Scientist: The target is a bacterial ParE-like toxin domain-containing protein: MKYRATPDFWYHYRQLPNEIQELADRCYELLKQDSRYPSLHFKKVGSFWSVRIGVHYRALAVEENEDIVWFWIGTHAEYDQLLRGS

The starting design is a 74-residue minibinder: MLKVEKFFLNQASLFEKQLEQSKKPGSPAYKKGKKFAKKYKKRLKKAKTLSEAYKLNFEFNNFLNQFKKDVAKE

The two are predicted to dock like this:
């Protein structure tokens, strides 16, 4: 299983505050060590994989040919709106 | 249907809701936003690969960034 990121993910990442970018980097390193670390909340949500980036942020990925491809990162509020629709 | 299609369509729909709630229906930026959102959703529904969908969504997000700047000037 490999982790990859789309250009769109990096676009969202660059919009984040610097301290959140650093936290996301640390979460990524932890995820590579053990995807089951409880603080990550790495889990399947509908068609996506979801991970927690601190209290207020989330990242989303799709599975492509056994790879995990990260395509979005943003606030918990945006995450809820986009996954639930309305 | 591509795995990301619904998610990206929801992004566009939220943007359309914001446009509908705007105070200035005659705004050039808001008119351009309505046209872009409709065109984007149509293209997204026709996308056959994840790569096509990612590219379209990247263009949408770039448009949103410029839209926010344009509205701030009006």
């Amino acid at each position: 299983m490999k982790y990859r990121a789309t250009p769109d993910f990096w676009y969202h990442y660059r919009q984040l505050p610097n301290e959140i970018q650093e936290l996301a980097d640390r979460c990524y390193e932890l995820l590579k060590q053990d995807s089951r670390y409880p603080s990550l909340h790495f889990k399947k949500v509908g068609s996506f994989w979801s991970v927690r980036i601190g209290v207020h942020y989330r990242a989303l990925a799709v599975e492509e040919n056994e790879d995990i491809v990260w395509f979005w990162i943003g606030t918990h509020a945006e995450y809820d709106q986009l996954l639930r629709g309305s | 249907m591509l795995k990301v299609e619904k998610f990206f369509l929801n992004q566009a729909s939220l943007f359309e809701k914001q446009l509908e709630q705007s105070k200035k229906p005659g705004s050039p930026a808001y008119k351009k936003g309505k046209k872009f959102a409709k065109k984007y959703k149509k293209r997204l529904k026709k996308a056959k690969t994840l790569s096509e969908a990612y590219k379209l969504n990247f263009e949408f997000n770039n448009f949103l960034n410029q839209f926010k700047k344009d509205v701030a000037k009006e």

Where do they meet?

Colleague: Binder helix 1 covers a hydrophobic patch including target F48, F71 and L82. Helix 3 runs past target E64, P7, D8 and Y11. All structures and outcomes here are computed, not measured.

Scientist: The start is our first reference, meaning the best design so far. Binder Q11 rests on target L82, and N65 grazes target Y11. Does Q11→M + N65→D favour or disfavour complex formation?

Colleague: Formation is predicted to be favoured, so this becomes the reference. M11 stays on L82, and D65 hydrogen-bonds to target Y11. Either the greasier contact or the bond could help.

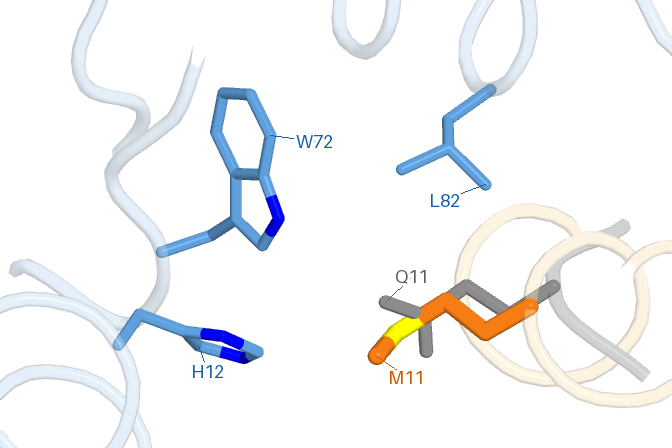
Q11→M near target H12, W72 and L82, with the old side chain gray, the new orange and target residues blue. Only one of the repeated predictions is pictured each time, with dashes for its possible hydrogen bonds; some don't hold up in repeat predictions, and the text doesn't count them.

Scientist: Binder N10 contacts target L82 and G85, while D65 bonds to target Y11. Does N10→S + D65→F improve recognition?

Colleague: No, predicted recognition worsens. S10 keeps a bond to L82's backbone but loses G85, and F65 cannot hydrogen-bond to Y11. Either loss may matter.

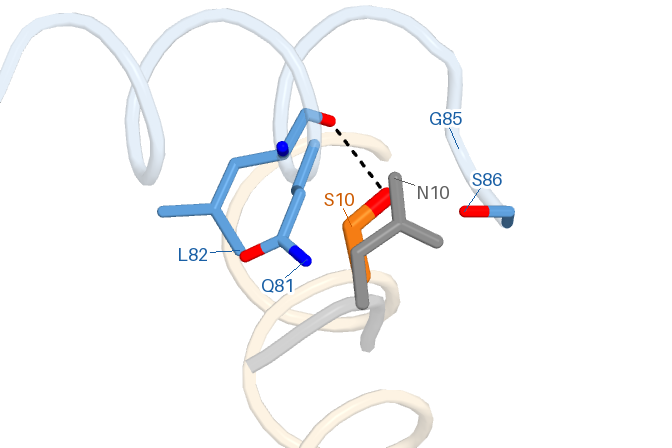
N10→S near target Q81, L82 and G85.

Scientist: Binder F7 nestles among target F48, L60, F71, W72, L82 and L83; N61 bonds to target D8. Does F7→V + N61→M make a weaker binder?

Colleague: Yes, far weaker in prediction, with no reliable placement on the target. Valine is probably too small for that pocket, though N61→M may contribute.

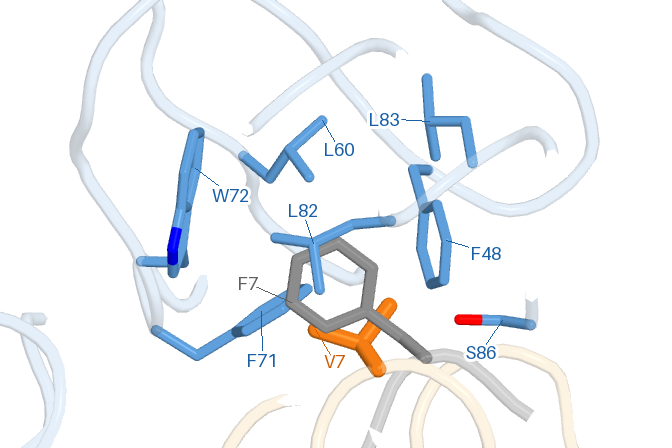
F7→V among target F48, F71, W72 and L82.

Scientist: Binder L14 touches target L82, and F58 meets target P7 and D8. True or false: L14→P + F58→Y would outperform the reference.

Colleague: False, they are expected to roughly tie, so the reference stays. Y58 lies against target P7, D8 and Y11, while P14 loses contact and may strain its helix. The effects could cancel.

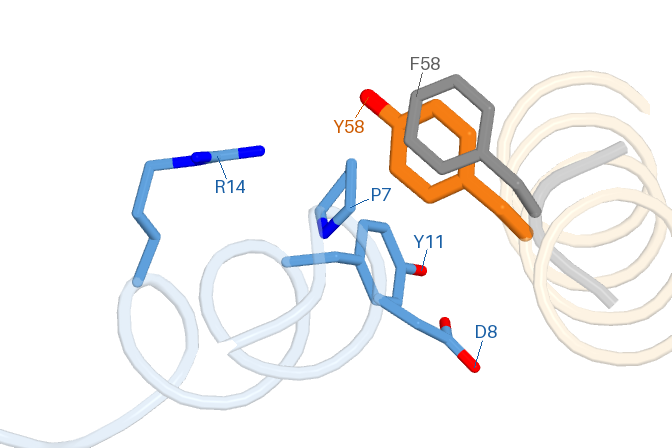
F58→Y near target P7, D8 and Y11.

Scientist: Binder F8 leans on target F71, and D65 bonds to target Y11. Does F8→A + D65→N strengthen or weaken the complex?

Colleague: It greatly weakens the modelled complex, leaving its arrangement uncertain. Losing the aromatic ring is a plausible cause, but isn't tested alone.

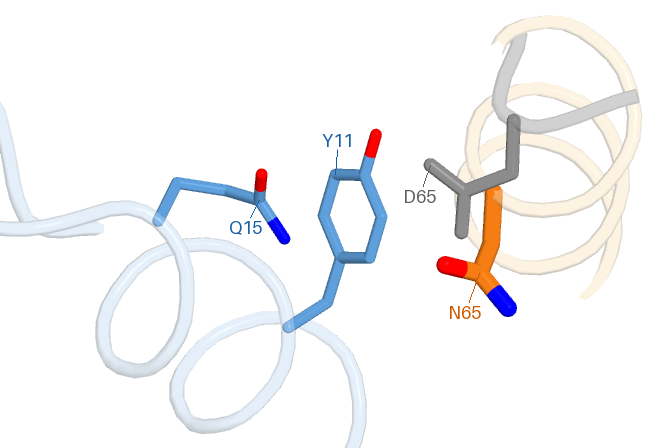
D65→N near target Y11 and Q15.

Scientist: Binder Y54 touches target T6 and bonds to target E64, while F8 meets target F71. Any benefit from F8→L + Y54→W?

Colleague: None. It's a large predicted liability, and no trustworthy bound structure emerges. Leucine may cover F71 poorly, and tryptophan lacks tyrosine's hydroxyl.

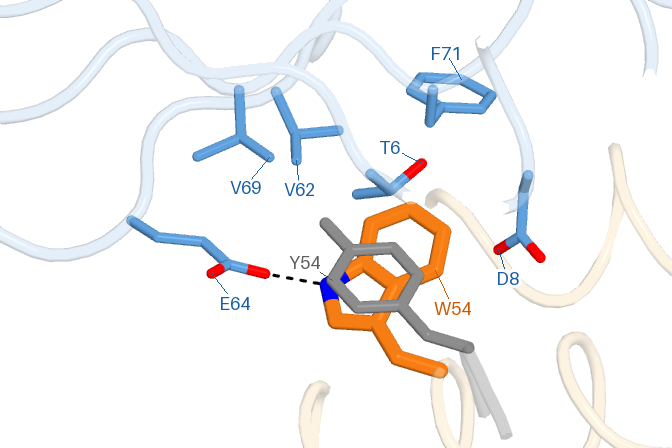
Y54→W near target T6, E64 and V69.

Scientist: Binder K3 contacts target S47, V62 and the E63 backbone; N61 contacts target D8 and Y11. Is complex formation favoured or disfavoured by K3→P + N61→L?

Colleague: Strongly favoured in prediction, making this the reference. P3 only brushes the target, but L61 spans target D8, Y11 and H12, its backbone bonding to Y11. Leucine's broader packing probably helps, though proline may contribute.

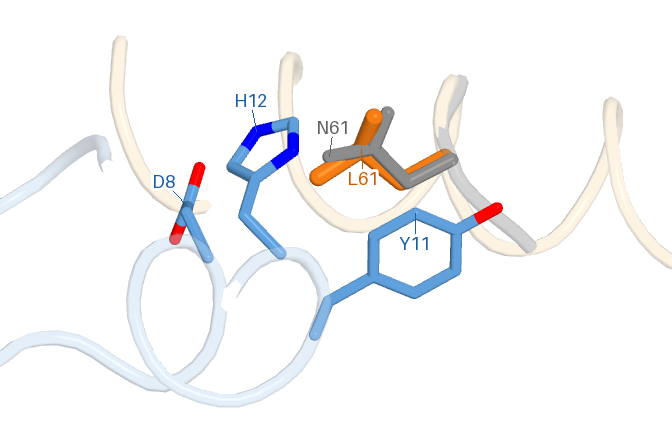
N61→L near target D8, Y11 and H12.

Scientist: Binder L50 sits against target E64, and F58 against target P7 and D8. Does L50→N + F58→Y improve recognition?

Colleague: Yes, computed recognition improves, and both substitutions carry forward. N50 adds a hydrogen bond to E64, while Y58 keeps phenylalanine's contacts. That suggests the carboxylate prefers a polar partner, without isolating it.

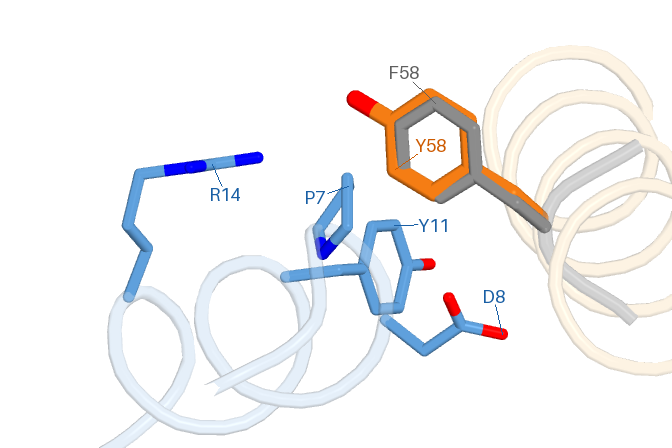
F58→Y beside target P7, D8 and Y11.

Scientist: Binder M11 touches target L82, and N50 has that new bond. Does M11→Y + N50→L make a weaker binder?

Colleague: Yes, it's predicted to be weaker. The new tyrosine reaches target H12, but binder positions 50 and 54 both lose their bonds to target E64, which may outweigh that.

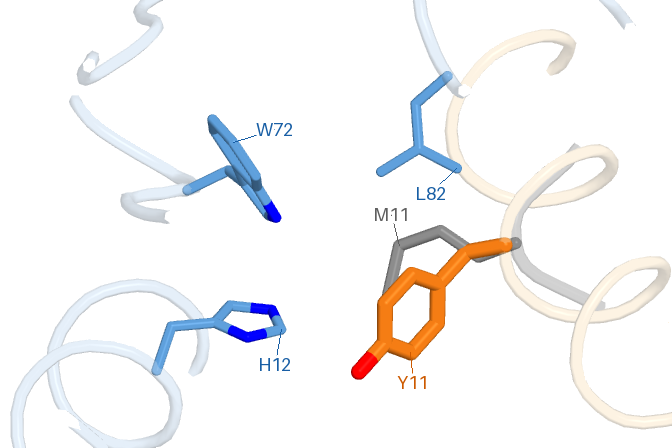
M11→Y near target H12, W72 and L82.

Scientist: Binder F8 meets target F71, and N57 bonds to target D8. True or false: F8→E + N57→M would outperform the reference.

Colleague: False, it's expected to fall far behind. M57 touches target D8 and F71 without the bond, and binder E8 makes no lasting contact. A charge probably suits that hydrophobic patch poorly.

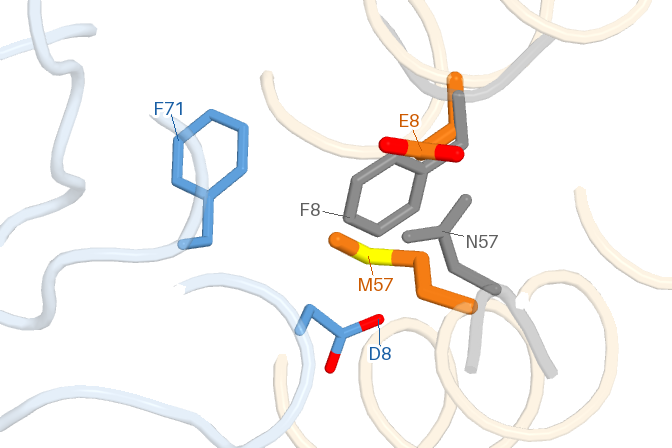
F8→E + N57→M near target D8 and F71.

Scientist: Binder K6 has no stable partner, while L61 spans target D8, Y11 and H12. Does K6→L + L61→Y strengthen or weaken the complex?

Colleague: It sharply weakens the predicted complex. Y61 gains a bond to H12, yet binder Y58 loses hold of D8. Perhaps the bulky ring displaces its neighbour.

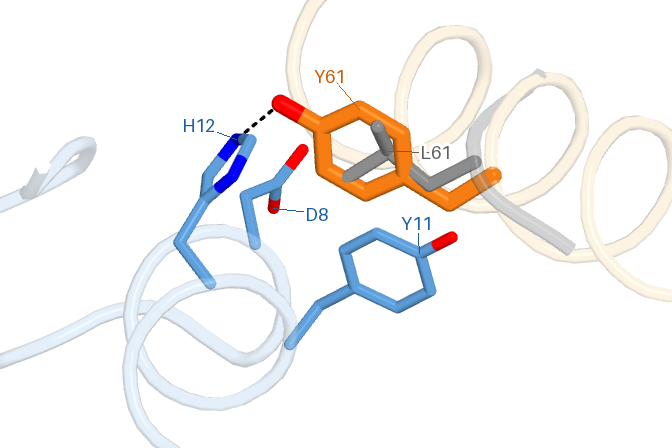
L61→Y near target D8, Y11 and H12.

Scientist: Binder M11 rests on target L82, and L14 now on target Q81. Any benefit from M11→I + L14→Q?

Colleague: No appreciable benefit or harm is predicted, so the reference stands. Both new residues touch L82, suggesting some tolerance here.

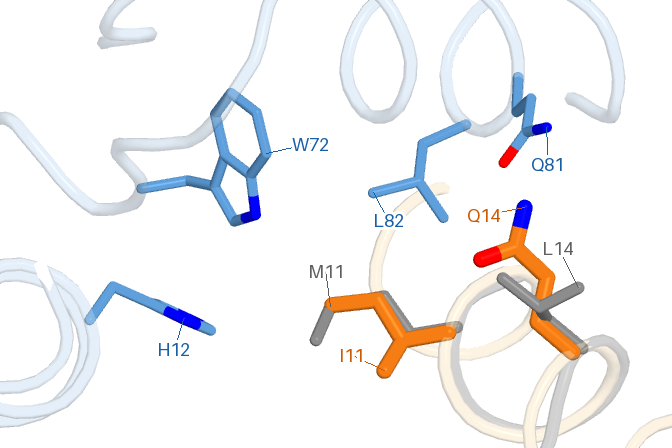
M11→I + L14→Q near target Q81 and L82.

Scientist: Binder F7 fills its pocket, and N50 bonds to target E64. Does F7→L + N50→Y favour or disfavour complex formation?

Colleague: The prediction heavily disfavours it. L7 loses target L60, W72 and L83. Y50 touches target V62 and E64, but neither it nor binder Y54 bonds to E64. Both sites probably suffer.

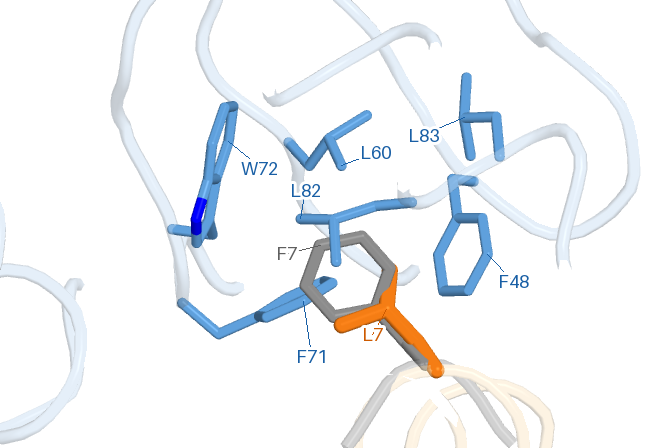
F7→L among target F48, L60, F71, W72, L82 and L83.

Scientist: Binder L61 lies against target D8, Y11 and H12, while L64 lacks a lasting contact. Does L61→D + L64→M improve recognition?

Colleague: No, modelled recognition becomes much worse. M64 stays unengaged, and D61 puts a negative charge beside target D8, so repulsion is likely.

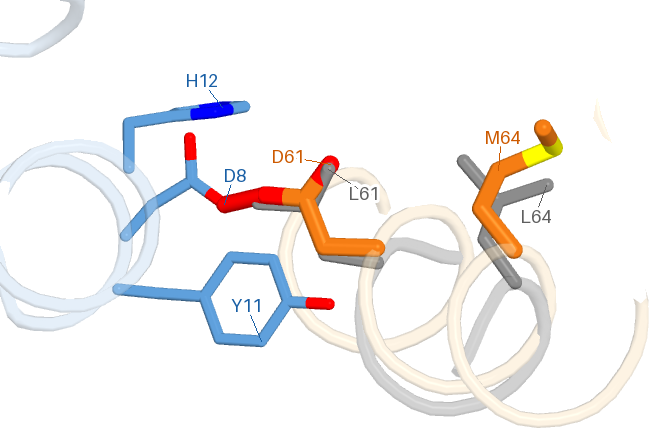
L61→D + L64→M with target D8, Y11 and H12.

Scientist: Binder N10 bonds to the target backbone at L82 and G85, and D65 to target Y11. Does N10→R + D65→E make a weaker binder?

Colleague: No, predicted binding is about unchanged, and the candidate isn't kept. R10 bonds to the backbone of target Q81 and L82, while E65 only skims Y11. Arginine's packing against L82 may offset that lost bond.

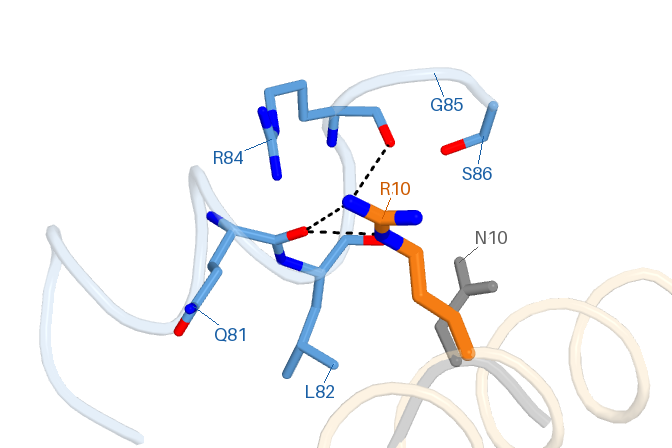
N10→R near target Q81, L82 and G85.

Scientist: Binder M11 touches target L82, and Y58 covers target P7 and D8. True or false: M11→Q + Y58→A would outperform the reference.

Colleague: False, it's predicted to underperform badly. Q11 still reaches L82, but A58 loses P7 and scarcely meets D8. The missing ring is the likelier cause, though losing methionine may add to it.

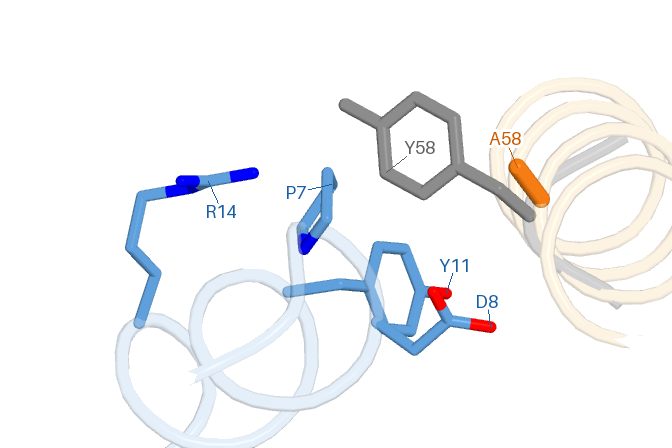
Y58→A near target P7, D8 and Y11.

Scientist: Binder K6 remains unengaged, and L61 meets target D8, Y11 and H12. Does K6→E + L61→N strengthen or weaken the complex?

Colleague: It greatly weakens the computed complex. N61 regains its bond to D8 but loses leucine's packing against D8 and H12. Nonpolar fit seems worth more here, although the charge reversal at binder position 6 could also matter.

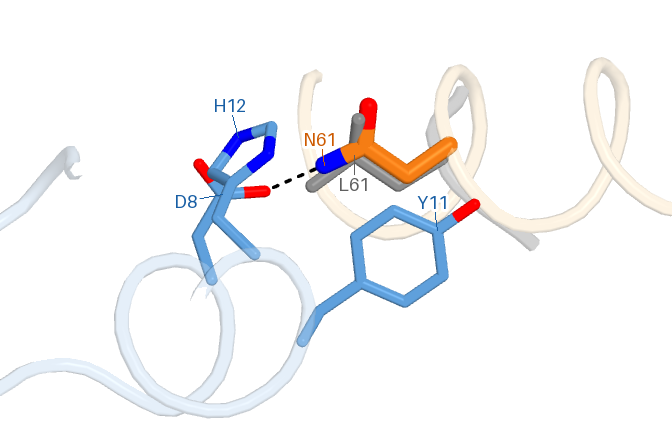
L61→N near target D8, Y11 and H12.

Scientist: Which candidate is best overall?

Colleague: The one carrying K3→P + Q11→M + L50→N + F58→Y + N61→L + N65→D. Its interface is confidently modelled, and it's predicted to bind far better than the start: MLPVEKFFLNMASLFEKQLEQSKKPGSPAYKKGKKFAKKYKKRLKKAKTNSEAYKLNYEFLNFLDQFKKDVAKE

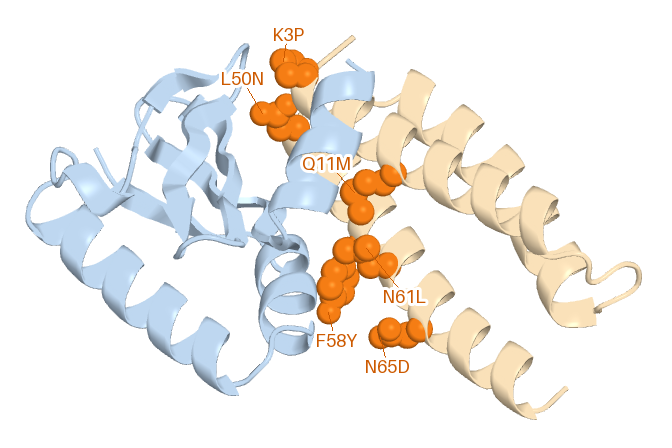
The final complex, with the target pale blue, the binder pale orange and side chains that differ from the start as orange spheres.

Scientist: So what does this target want from a binder?

Colleague: The substitutions come in pairs, so individual roles are inferred. On binder helix 1, the predictions favour phenylalanine at 7 to fill the hydrophobic pocket and at 8 against target F71. On helix 3, they favour an aromatic ring at 58 over target P7, and leucine at 61 across target D8, Y11 and H12. Hydrogen bonds surround that packing: binder N50 and Y54 to target E64, N57 to target D8, and, perhaps less critically, D65 to target Y11.

Binder positions 10, 11 and 14 tolerate some variation. The predictions argue against shrinking 7, 8 or 58, putting charge at 8, sacrificing the bonds to target E64, or placing an acidic, small polar or bulky aromatic side chain at 61.